The binder lies across a mostly greasy face of its target, next to the motif that holds the haem, with a few charged side chains around the edge. The target is a cytochrome c from Alphaproteobacteria, one of a family of small haem proteins that carry electrons. The binder is a 94-residue helical minibinder, and helices 2, 4 and 5 make nearly all of its contacts.

Target sequence: MLAVQRGETIVQTYCSQCHAVGKTGSSPLSAAPPLRDLHKRYPVEHLEEAFAEGIYTGHPEMPRFEFEPDQIDDLIAYLKSLE
Starting binder sequence: PATLRRLLELFRRTETPEEFFEVIFRLYESFAEDPDAVYADLGPEGAAELREALKEFLREANRVFEEKFPDDEEMGKKVLLSFVLAYAYFAPPQ

Folding the sequences together gives this model.
């Protein structure tokens, strides 16, 4: 339960500008699919791999903005609660 | 392809983090047009190549933000998550 609550805070803070982040509602940006629909395209549990080996590994020797592993776990817990 | 190169040029030309994020809106709008029809003609090798090209594009776009606006951590995290989600929604299925 606490992981889901922390995950909800993460999506509200960082995703809600574009995406619908709850169980209902429309995305502020119509081209941005609601987060509740993500599992239809992508196994949500694979997001950890996307963060680890995907986008932010391109700058290993420079400061970068990153989410900690616990935050990624919390994010995934929230996204699974929407399924 | 030419759309990704054009978007990357737009990212590089931005002067503020807010302008950078508006280019992300264009990215989502460009990708929202019927990606499943595009992927229907790809074989497994074509899909894998497109996934890698998309990942490399998103890595480079994120790198551009970090180089241009290194002090804006809050917006940097929004940008990063937006790119990860763009990959998840729009990349060819595995």
């Amino acid at each position: 339960m606490l992981a889901v609550q922390r995950g909800e805070t993460i999506v509200q803070t960082y995703c809600s500008q574009c995406h619908a982040v709850g169980k209902t509602g429309s995305s502020p940006l119509s081209a941005a699919p609601p987060l509740r629909d993500l599992h239809k395209r992508y196994p949500v549990e694979h997001l950890e791999e996307a963060f680890a080996e995907g986008i932010y590994t391109g700058h290993p020797e420079m400061p970068r903005f990153e989410f900690e592993p616990d935050q990624i776990d919390d994010l995934i817990a929230y996204l699974k609660s929407l399924e | 392809p030419a759309t990704l190169r054009r978007l990357l040029e737009l990212f590089r030309r931005t002067e503020t983090p807010e302008e950078f994020f508006e280019v992300i809106f264009r990215l989502y709008e460009s990708f929202a047009e019927d990606p499943d029809a595009v992927y229907a003609d790809l074989g497994p090798e074509g899909a894998a190549e497109l996934r890698e090209a998309l990942k490399e594009f998103l890595r480079e776009a994120n790198r551009v933000f970090e180089e241009k606006f290194p002090d804006d951590e809050e917006m940097g995290k929004k940008v990063l998550l937006s790119f990860v989600l763009a990959y998840a929604y729009f990349a060819p299925p595995q």

On the target, the covered surface includes Tyr14, Cys15, Gln17 and His19, the stretch from Leu29 to Tyr42, the helix around Phe51, and the loops at Ile55 to Gly58 and Pro63 to Phe67. Structures and outcomes alike are computed, not measured: a structure prediction model scored each interface, and "better" or "worse" means only that. The starting design was the first running best.

The first design carried K55R+Y89F. Binder Lys55, in helix 4, barely touched the target's Ile55. Tyr89, in helix 5, packed on the target's His19, Pro33 and Leu38, and its side chain hydrogen-bonded to the backbone of Pro33, Pro34 and Leu35. With K55R+Y89F in place, predicted binding rose, so both were carried forward. Arg55 now packed on the target's Gly54, while Phe89 gave up the side-chain hydrogen bonds but kept the packing and added Leu35. Perhaps a purely greasy ring suits this pocket better, though the pair was not separated.

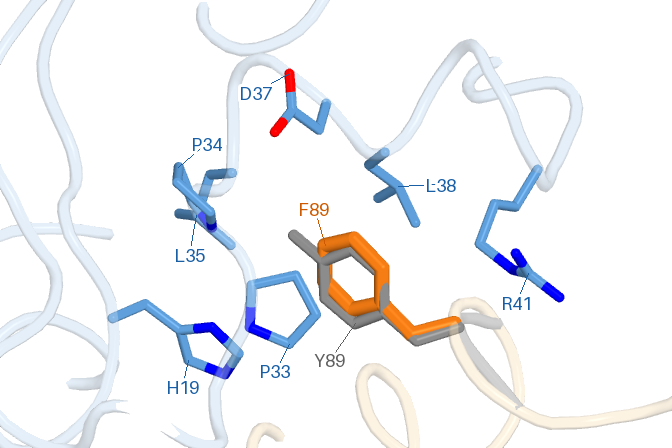
Close-up of Y89F near the target's His19, Pro33, Leu35, Leu38 and Arg41, with the old side chain gray, the new one orange and the target's residues blue. In every panel, a dashed line is a polar contact in that particular model; the text goes by what most predictions agree on, which may be fewer bonds.

Next came F21R+F25K, both in helix 2. Phe21 packed on the target's Gln17 and Cys18, and Phe25 on its Cys18 and Leu29. Once F21R+F25K was in the sequence, affinity was predicted to be lower, and the running best stood. Arg21 barely reached Gln17, and Lys25 kept only Leu29. Swapping two aromatic rings for charged chains probably cost greasy contact.

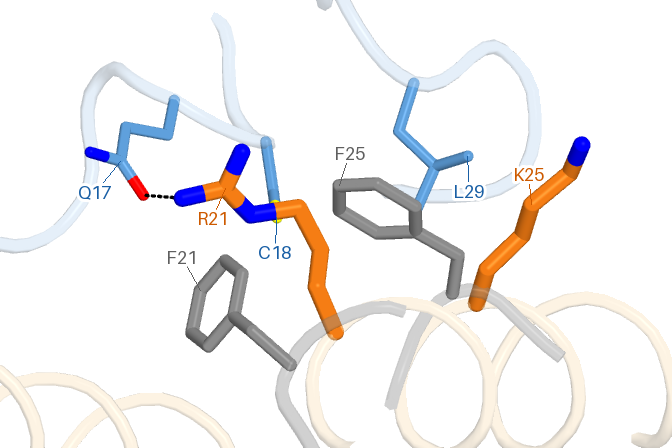
Close-up of F21R and F25K beside the target's Gln17, Cys18 and Leu29.

L80R+F89W changed two positions in helix 5. Leu80 packed on the target's Phe51, Tyr56 and Phe67, and Phe89 sat among His19, Pro33, Leu35 and Leu38. Compared with the running best, L80R+F89W was predicted to reduce affinity for the target, and was dropped. Arg80 gained a hydrogen bond to the target's Thr57 but lost Phe51 and Phe67. Trp89 lost His19 and Leu35, possibly because its larger ring system fitted less well.

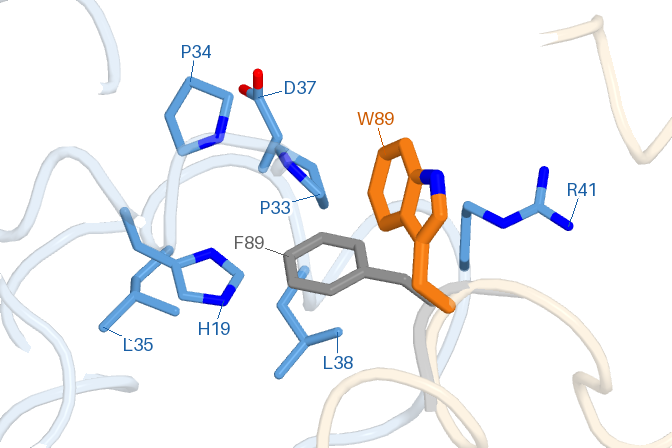
Close-up of F89W near the target's His19, Pro33, Leu35, Asp37, Leu38 and Arg41.

E29D+L58M+V84T made three mild changes. Glu29 (helix 2) packed on the target's Ala31, Leu58 (helix 4) on its Ile55, and Val84 (helix 5) on its Phe51 and Ile55. With the running best as the baseline, E29D+L58M+V84T lowered predicted affinity, so it went no further. Asp29 and Met58 barely touched their old partners, and Thr84 kept Phe51 but lost Ile55. Threonine's added polarity may have suited this greasy patch poorly, but all three positions lost contact.

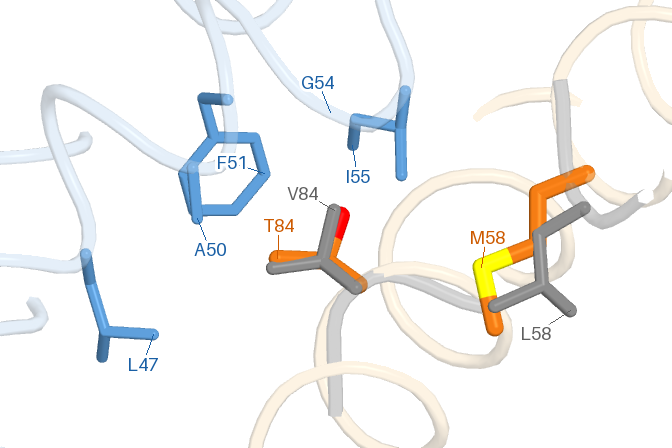
Close-up of L58M and V84T near the target's Leu47, Ala50, Phe51, Gly54 and Ile55.

L58K+F89I returned to two of those positions. Leu58 still packed on the target's Ile55, and Phe89 still filled the pocket formed by His19, Pro33, Leu35 and Leu38. With L58K+F89I in place, predicted binding fell sharply, and the running best stayed. The model could no longer place the binder reliably, so there are no new contacts to read. A charge facing Ile55 and the loss of an aromatic ring are both plausible causes.

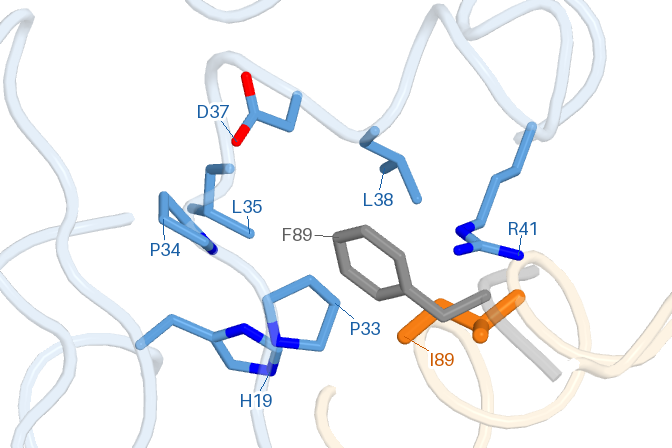
Close-up of F89I near the target's His19, Pro33, Leu35, Leu38 and Arg41.

R63K+A88D paired helix 4 with helix 5. Arg63 barely touched the target's Gly58 and His59, while Ala88 packed on its Tyr42. Once R63K+A88D was in the sequence, affinity was predicted to be far lower, and neither was kept. Again the predicted complex was too uncertain to interpret. R63K kept the positive charge, so the new negative charge at 88 is the more obvious suspect, though this is only an inference.

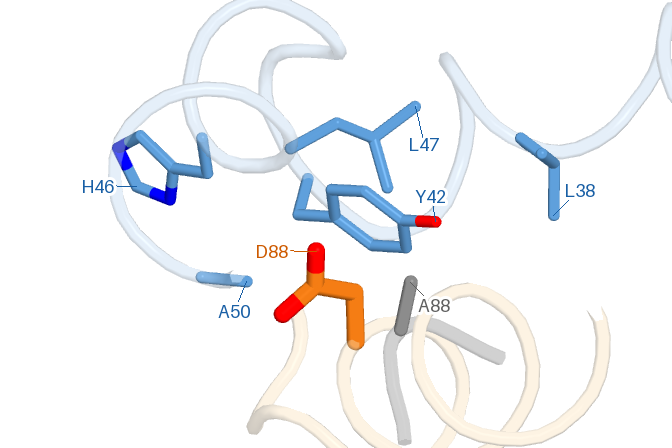
Close-up of A88D near the target's Leu38, Tyr42, His46, Leu47 and Ala50.

R63W+L81M revisited position 63 and changed Leu81, a helix 5 residue packed on the target's Cys15, Phe51 and Phe67. Compared with the running best, R63W+L81M was predicted to roughly preserve affinity for the target, so the running best was left as it was. Trp63 packed on His59, and Met81 kept its old partners while adding Tyr14 and Leu75. Both replacements were large and largely greasy, which may be why this area accepted them.

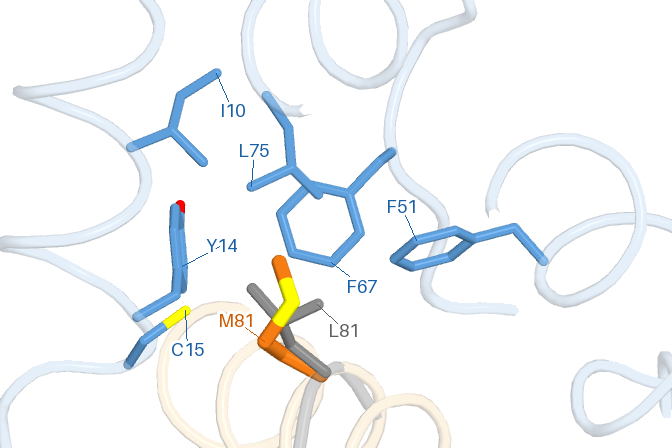
Close-up of L81M near the target's Tyr14, Cys15, Phe51, Phe67 and Leu75.

F21R+L80R combined two substitutions already seen in other company. Phe21 packed on the target's Gln17 and Cys18, and Leu80 on its Phe51, Tyr56 and Phe67. With the running best as the baseline, F21R+L80R lowered predicted affinity and was set aside. Arg21 hydrogen-bonded to Gln17, but Arg80 only brushed its surroundings. A charged chain probably replaces leucine's greasy packing poorly there.

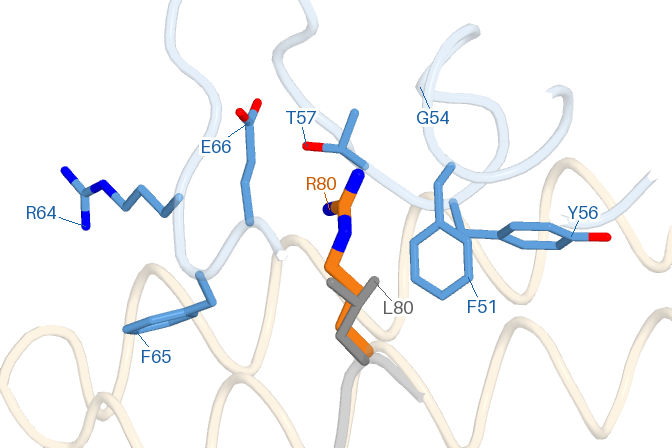
Close-up of L80R near the target's Phe51, Tyr56, Thr57, Arg64, Phe65 and Glu66.

A2L+F21R+F25K brought back the earlier helix 2 pair on the same background, now with A2L. Ala2, in a loop, had no steady target contact; Phe21 and Phe25 packed as before on the target's Gln17, Cys18 and Leu29. With A2L+F21R+F25K in place, predicted binding rose by a large margin, and all three were carried forward. Leu2 still touched nothing on the target, Arg21 barely met Gln17, and Lys25 packed on Leu29. A2L was the only difference from the losing pair, yet the contacts don't show how it would help.

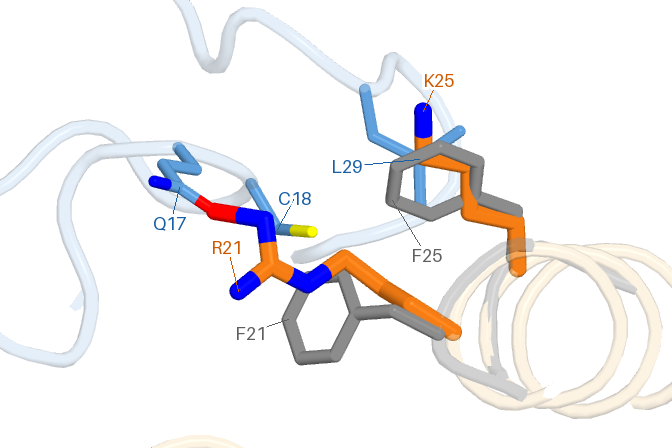
Close-up of F21R and F25K beside the target's Gln17, Cys18 and Leu29, in the design that also carries A2L.

F69M+E73M+L85F followed on this new background. Phe69, in a loop, barely touched the target's Phe65; Glu73 packed on that same Phe65, and Leu85 on His19 and Leu35. Once F69M+E73M+L85F was in the sequence, affinity was predicted to be far lower, and the running best held. No dependable complex was predicted. The extra bulk of Phe85 may have been hard to fit, but any of the three could be responsible.

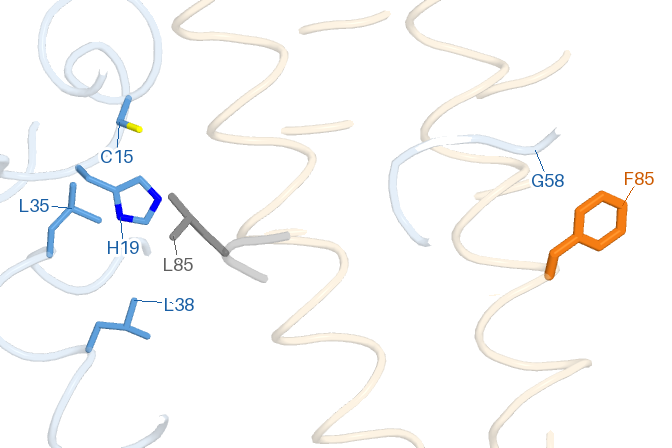
Close-up of L85F, laid onto the earlier design's pose, near the target's Cys15, His19, Leu35, Leu38 and Gly58.

L80P+V84R changed two helix 5 residues, Leu80 on the target's Phe51, Tyr56 and Phe67, and Val84 on its Phe51. Compared with the running best, L80P+V84R was predicted to reduce affinity for the target severely, and was rejected. The model lost any trustworthy placement. Proline tends to break helices and arginine puts a charge against a greasy patch, so either could have done harm.

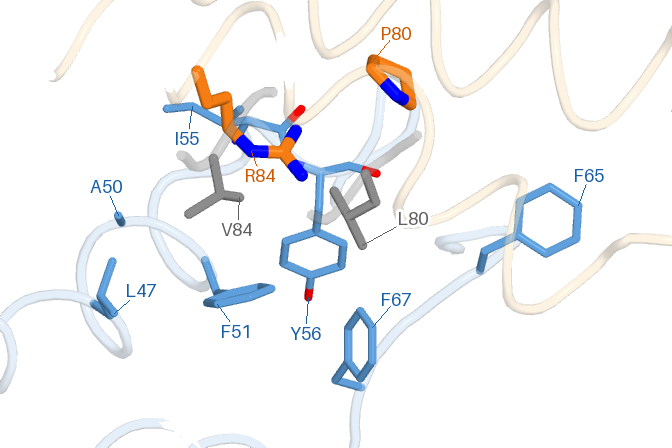
Close-up of L80P and V84R, laid onto the earlier design's pose, near the target's Phe51, Ile55, Tyr56, Phe65 and Phe67.

K77R+Y87L also fell in helix 5. Lys77 packed on the target's Tyr14 and Phe67, and Tyr87 on its Ile55. With the running best as the baseline, K77R+Y87L lowered predicted affinity by a wide margin, so neither was kept. Arg77 held its contacts and added a side-chain hydrogen bond to the backbone of Glu66, while Leu87 had no steady contact. The visible loss was therefore at 87, where leucine is smaller than tyrosine.

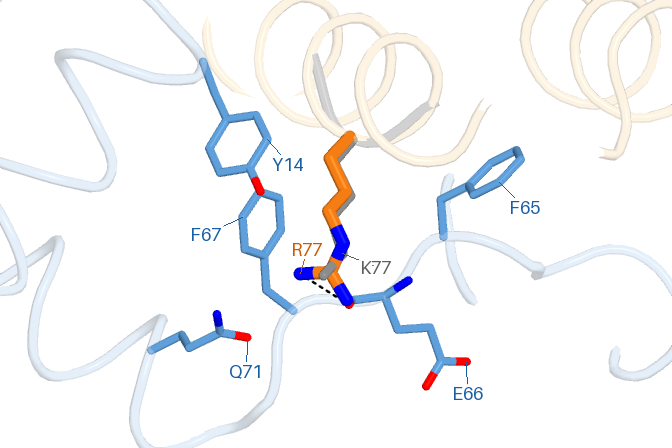
Close-up of K77R near the target's Tyr14, Phe65, Glu66, Phe67 and Gln71.

G46S+L81I joined a loop residue without steady target contact to Leu81, which now packed on the target's Tyr14, Cys15, Phe51 and Phe67. With G46S+L81I in place, predicted binding rose, and both were carried forward. Ser46 still made no steady contact, and Ile81 packed on the same four residues as leucine had. Isoleucine's different shape may pack a little better, but the contacts don't show it, nor do they rule out a contribution from G46S.

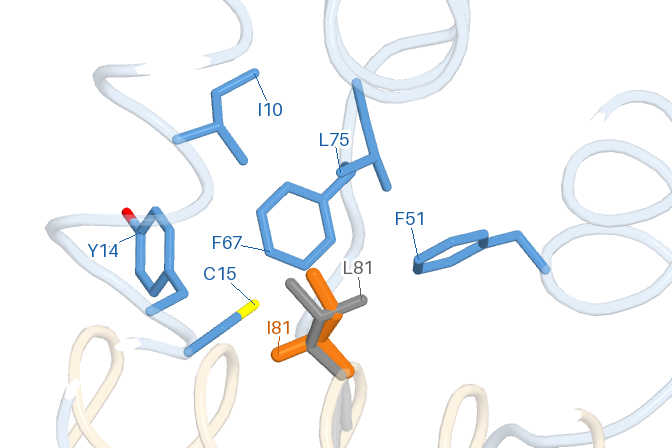
Close-up of L81I near the target's Tyr14, Cys15, Phe51, Phe67 and Leu75.

K25V+K77W+F90V was built on that design. Lys25 packed on the target's Leu29, Lys77 on its Tyr14 and Phe67, and Phe90, in helix 5, on its Pro33. Once K25V+K77W+F90V was in the sequence, affinity was predicted to be much lower, and the running best remained. Val25 kept Leu29 and Trp77 spread onto Phe65 and Glu66, but Val90 lost Pro33. Losing that aromatic contact may have mattered; the broader packing at 77 did not make up the difference.

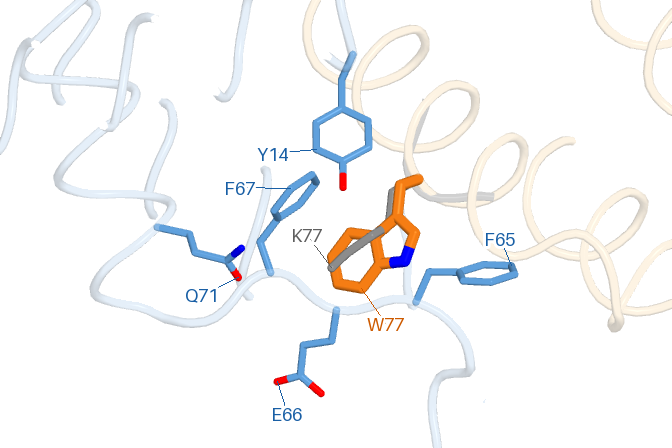
Close-up of K77W near the target's Tyr14, Phe65, Glu66, Phe67 and Gln71.

F65V+G76I altered helices 4 and 5 where they met the target's Phe65: binder Phe65 packed on it, and Gly76 barely touched it. Compared with the running best, F65V+G76I was predicted to keep affinity for the target about the same, so nothing was carried over. Val65 lost its contact and Ile76 took up packing on the target's Phe65. One greasy chain may have stood in for the other.

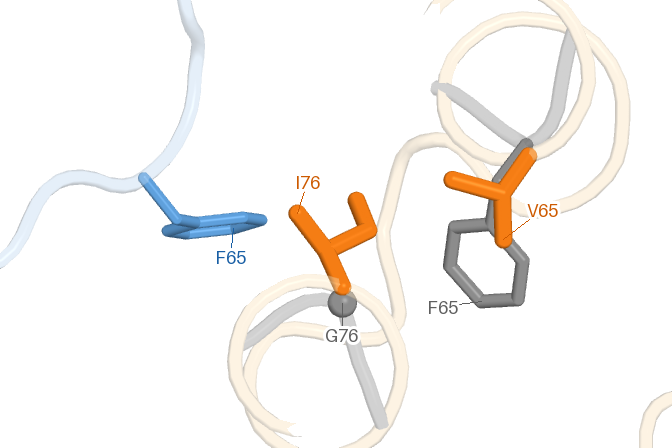
Close-up of F65V and G76I beside the target's Phe65.

N62D+E73I+Y87R spanned helices 4 and 5. Asn62 barely touched the target's Ile55 and Tyr56, Glu73 packed on its Phe65, and Tyr87 on its Tyr42 and Ile55. With the running best as the baseline, N62D+E73I+Y87R lowered predicted affinity drastically and was discarded. The binder shifted in its predicted pose: Asp62 packed on Met62 and Phe65, Ile73 on Arg64, and Arg87 barely met Glu53. Helix 2 lost its contacts with Ala31, and the shift makes it impossible to blame one substitution.

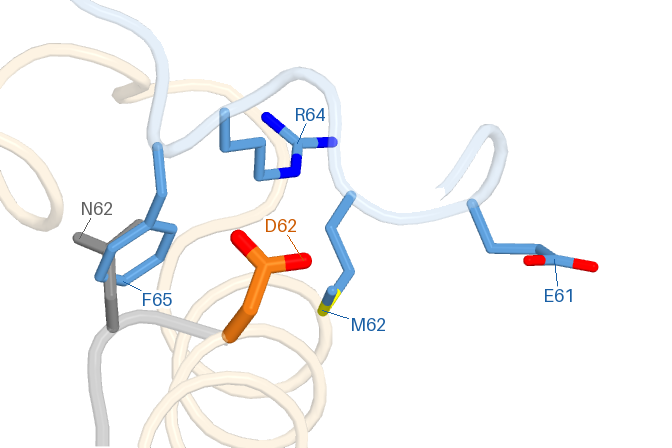
Close-up of N62D, with the old binder laid onto the new pose, near the target's Glu61, Met62, Arg64 and Phe65.

A47P+K78T+Y87R tried Arg87 again. Ala47, in helix 4, had no steady target contact, Lys78 packed on the target's Tyr14 and Gln17, and Tyr87 on its Tyr42 and Ile55. With A47P+K78T+Y87R in place, predicted binding stayed about level, so the running best was unchanged. Pro47 touched nothing steadily and Thr78 barely met Tyr14, but Arg87 formed a salt bridge with Glu53. That pairing of opposite charges may have offset the lost packing.

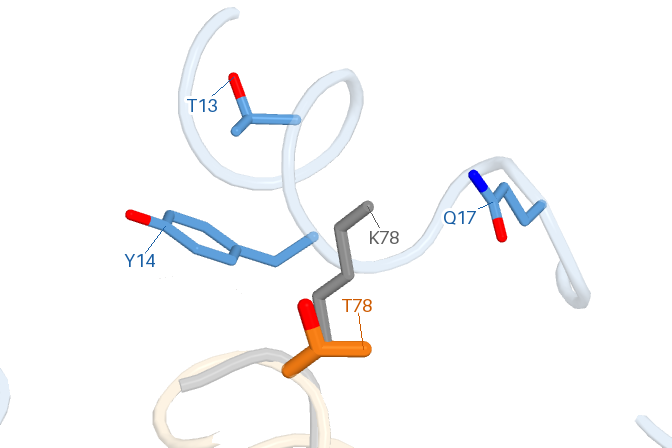
Close-up of K78T near the target's Thr13, Tyr14 and Gln17.

N62Y+E74W+A88V put larger side chains at three places. Asn62 barely touched the target's Ile55 and Tyr56, Glu74 (helix 5) barely touched its Tyr14, and Ala88 packed on its Tyr42. Once N62Y+E74W+A88V was in the sequence, affinity was predicted to be far lower, and the running best stayed. Tyr62 packed on Ile55 and Phe65, and Val88 on Leu38 and Tyr42, but Tyr87 lost Tyr42 and Glu66 lost Arg64. The added bulk may have disturbed its neighbours.

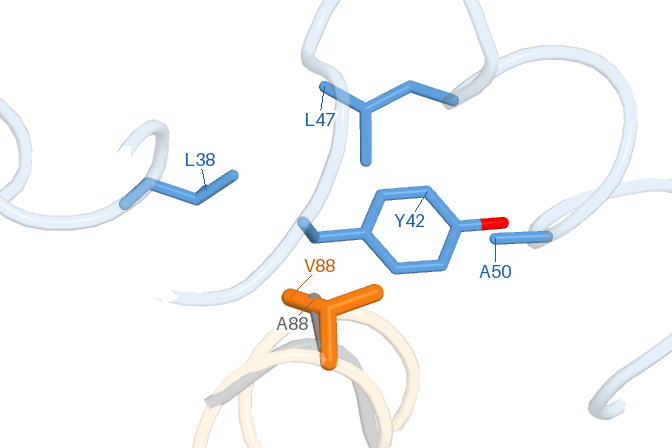
Close-up of A88V near the target's Leu38, Tyr42, Leu47 and Ala50.

N62L+G76L+K77N changed Asn62 again, along with Gly76, which barely touched the target's Phe65, and Lys77, which packed on its Tyr14 and Phe67. Compared with the running best, N62L+G76L+K77N was predicted to reduce affinity for the target greatly, and was not kept. Leu62 packed on Tyr56, Leu76 still barely touched Phe65, and Asn77 kept its partners and added Glu66. Binder Phe65 and Glu66 lost the target's Phe65, but the contacts don't explain so large a drop.

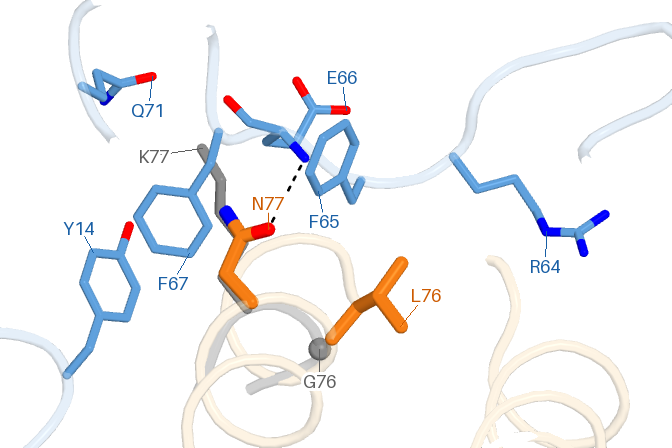
Close-up of G76L and K77N near the target's Tyr14, Arg64, Phe65, Glu66 and Phe67.

The overall best was therefore the design with G46S+L81I, which also carried K55R, Y89F, A2L, F21R and F25K. It was predicted to bind far better than the starting design.

Final binder sequence: PLTLRRLLELFRRTETPEEFREVIKRLYESFAEDPDAVYADLGPESAAELREALREFLREANRVFEEKFPDDEEMGKKVLISFVLAYAFFAPPQ

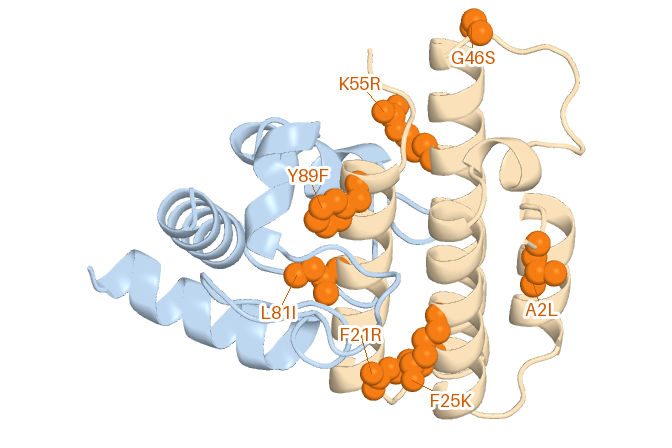
The whole final complex, with the target pale blue, the binder pale orange and the side chains that differ from the start shown as orange spheres.

What the predictions favor for this target is a greasy strip along helix 5. Position 80 wants leucine against the target's Phe51, Tyr56 and Phe67; every design with arginine or proline there lost, always with a partner substitution. Position 81 accepts leucine, methionine or isoleucine, and position 84 is best left as valine. Position 89 wants phenylalanine in the pocket by His19, Pro33 and Leu38, since the designs with tryptophan or isoleucine did worse. Keep Ala88 small and uncharged against Tyr42, and Leu58 greasy against Ile55, though neither was tested alone.

Elsewhere, Lys77 is the safest choice beside Tyr14 and Phe67, as every design that replaced it fell far behind. Tyr87 can apparently give way to arginine if the salt bridge with Glu53 forms. On helix 2, Arg21 and Lys25 were favored only alongside Leu2, for reasons the contacts don't reveal. Avoid charges against the greasy strip, proline within helix 5, and the assumption that more contacts mean stronger predicted binding.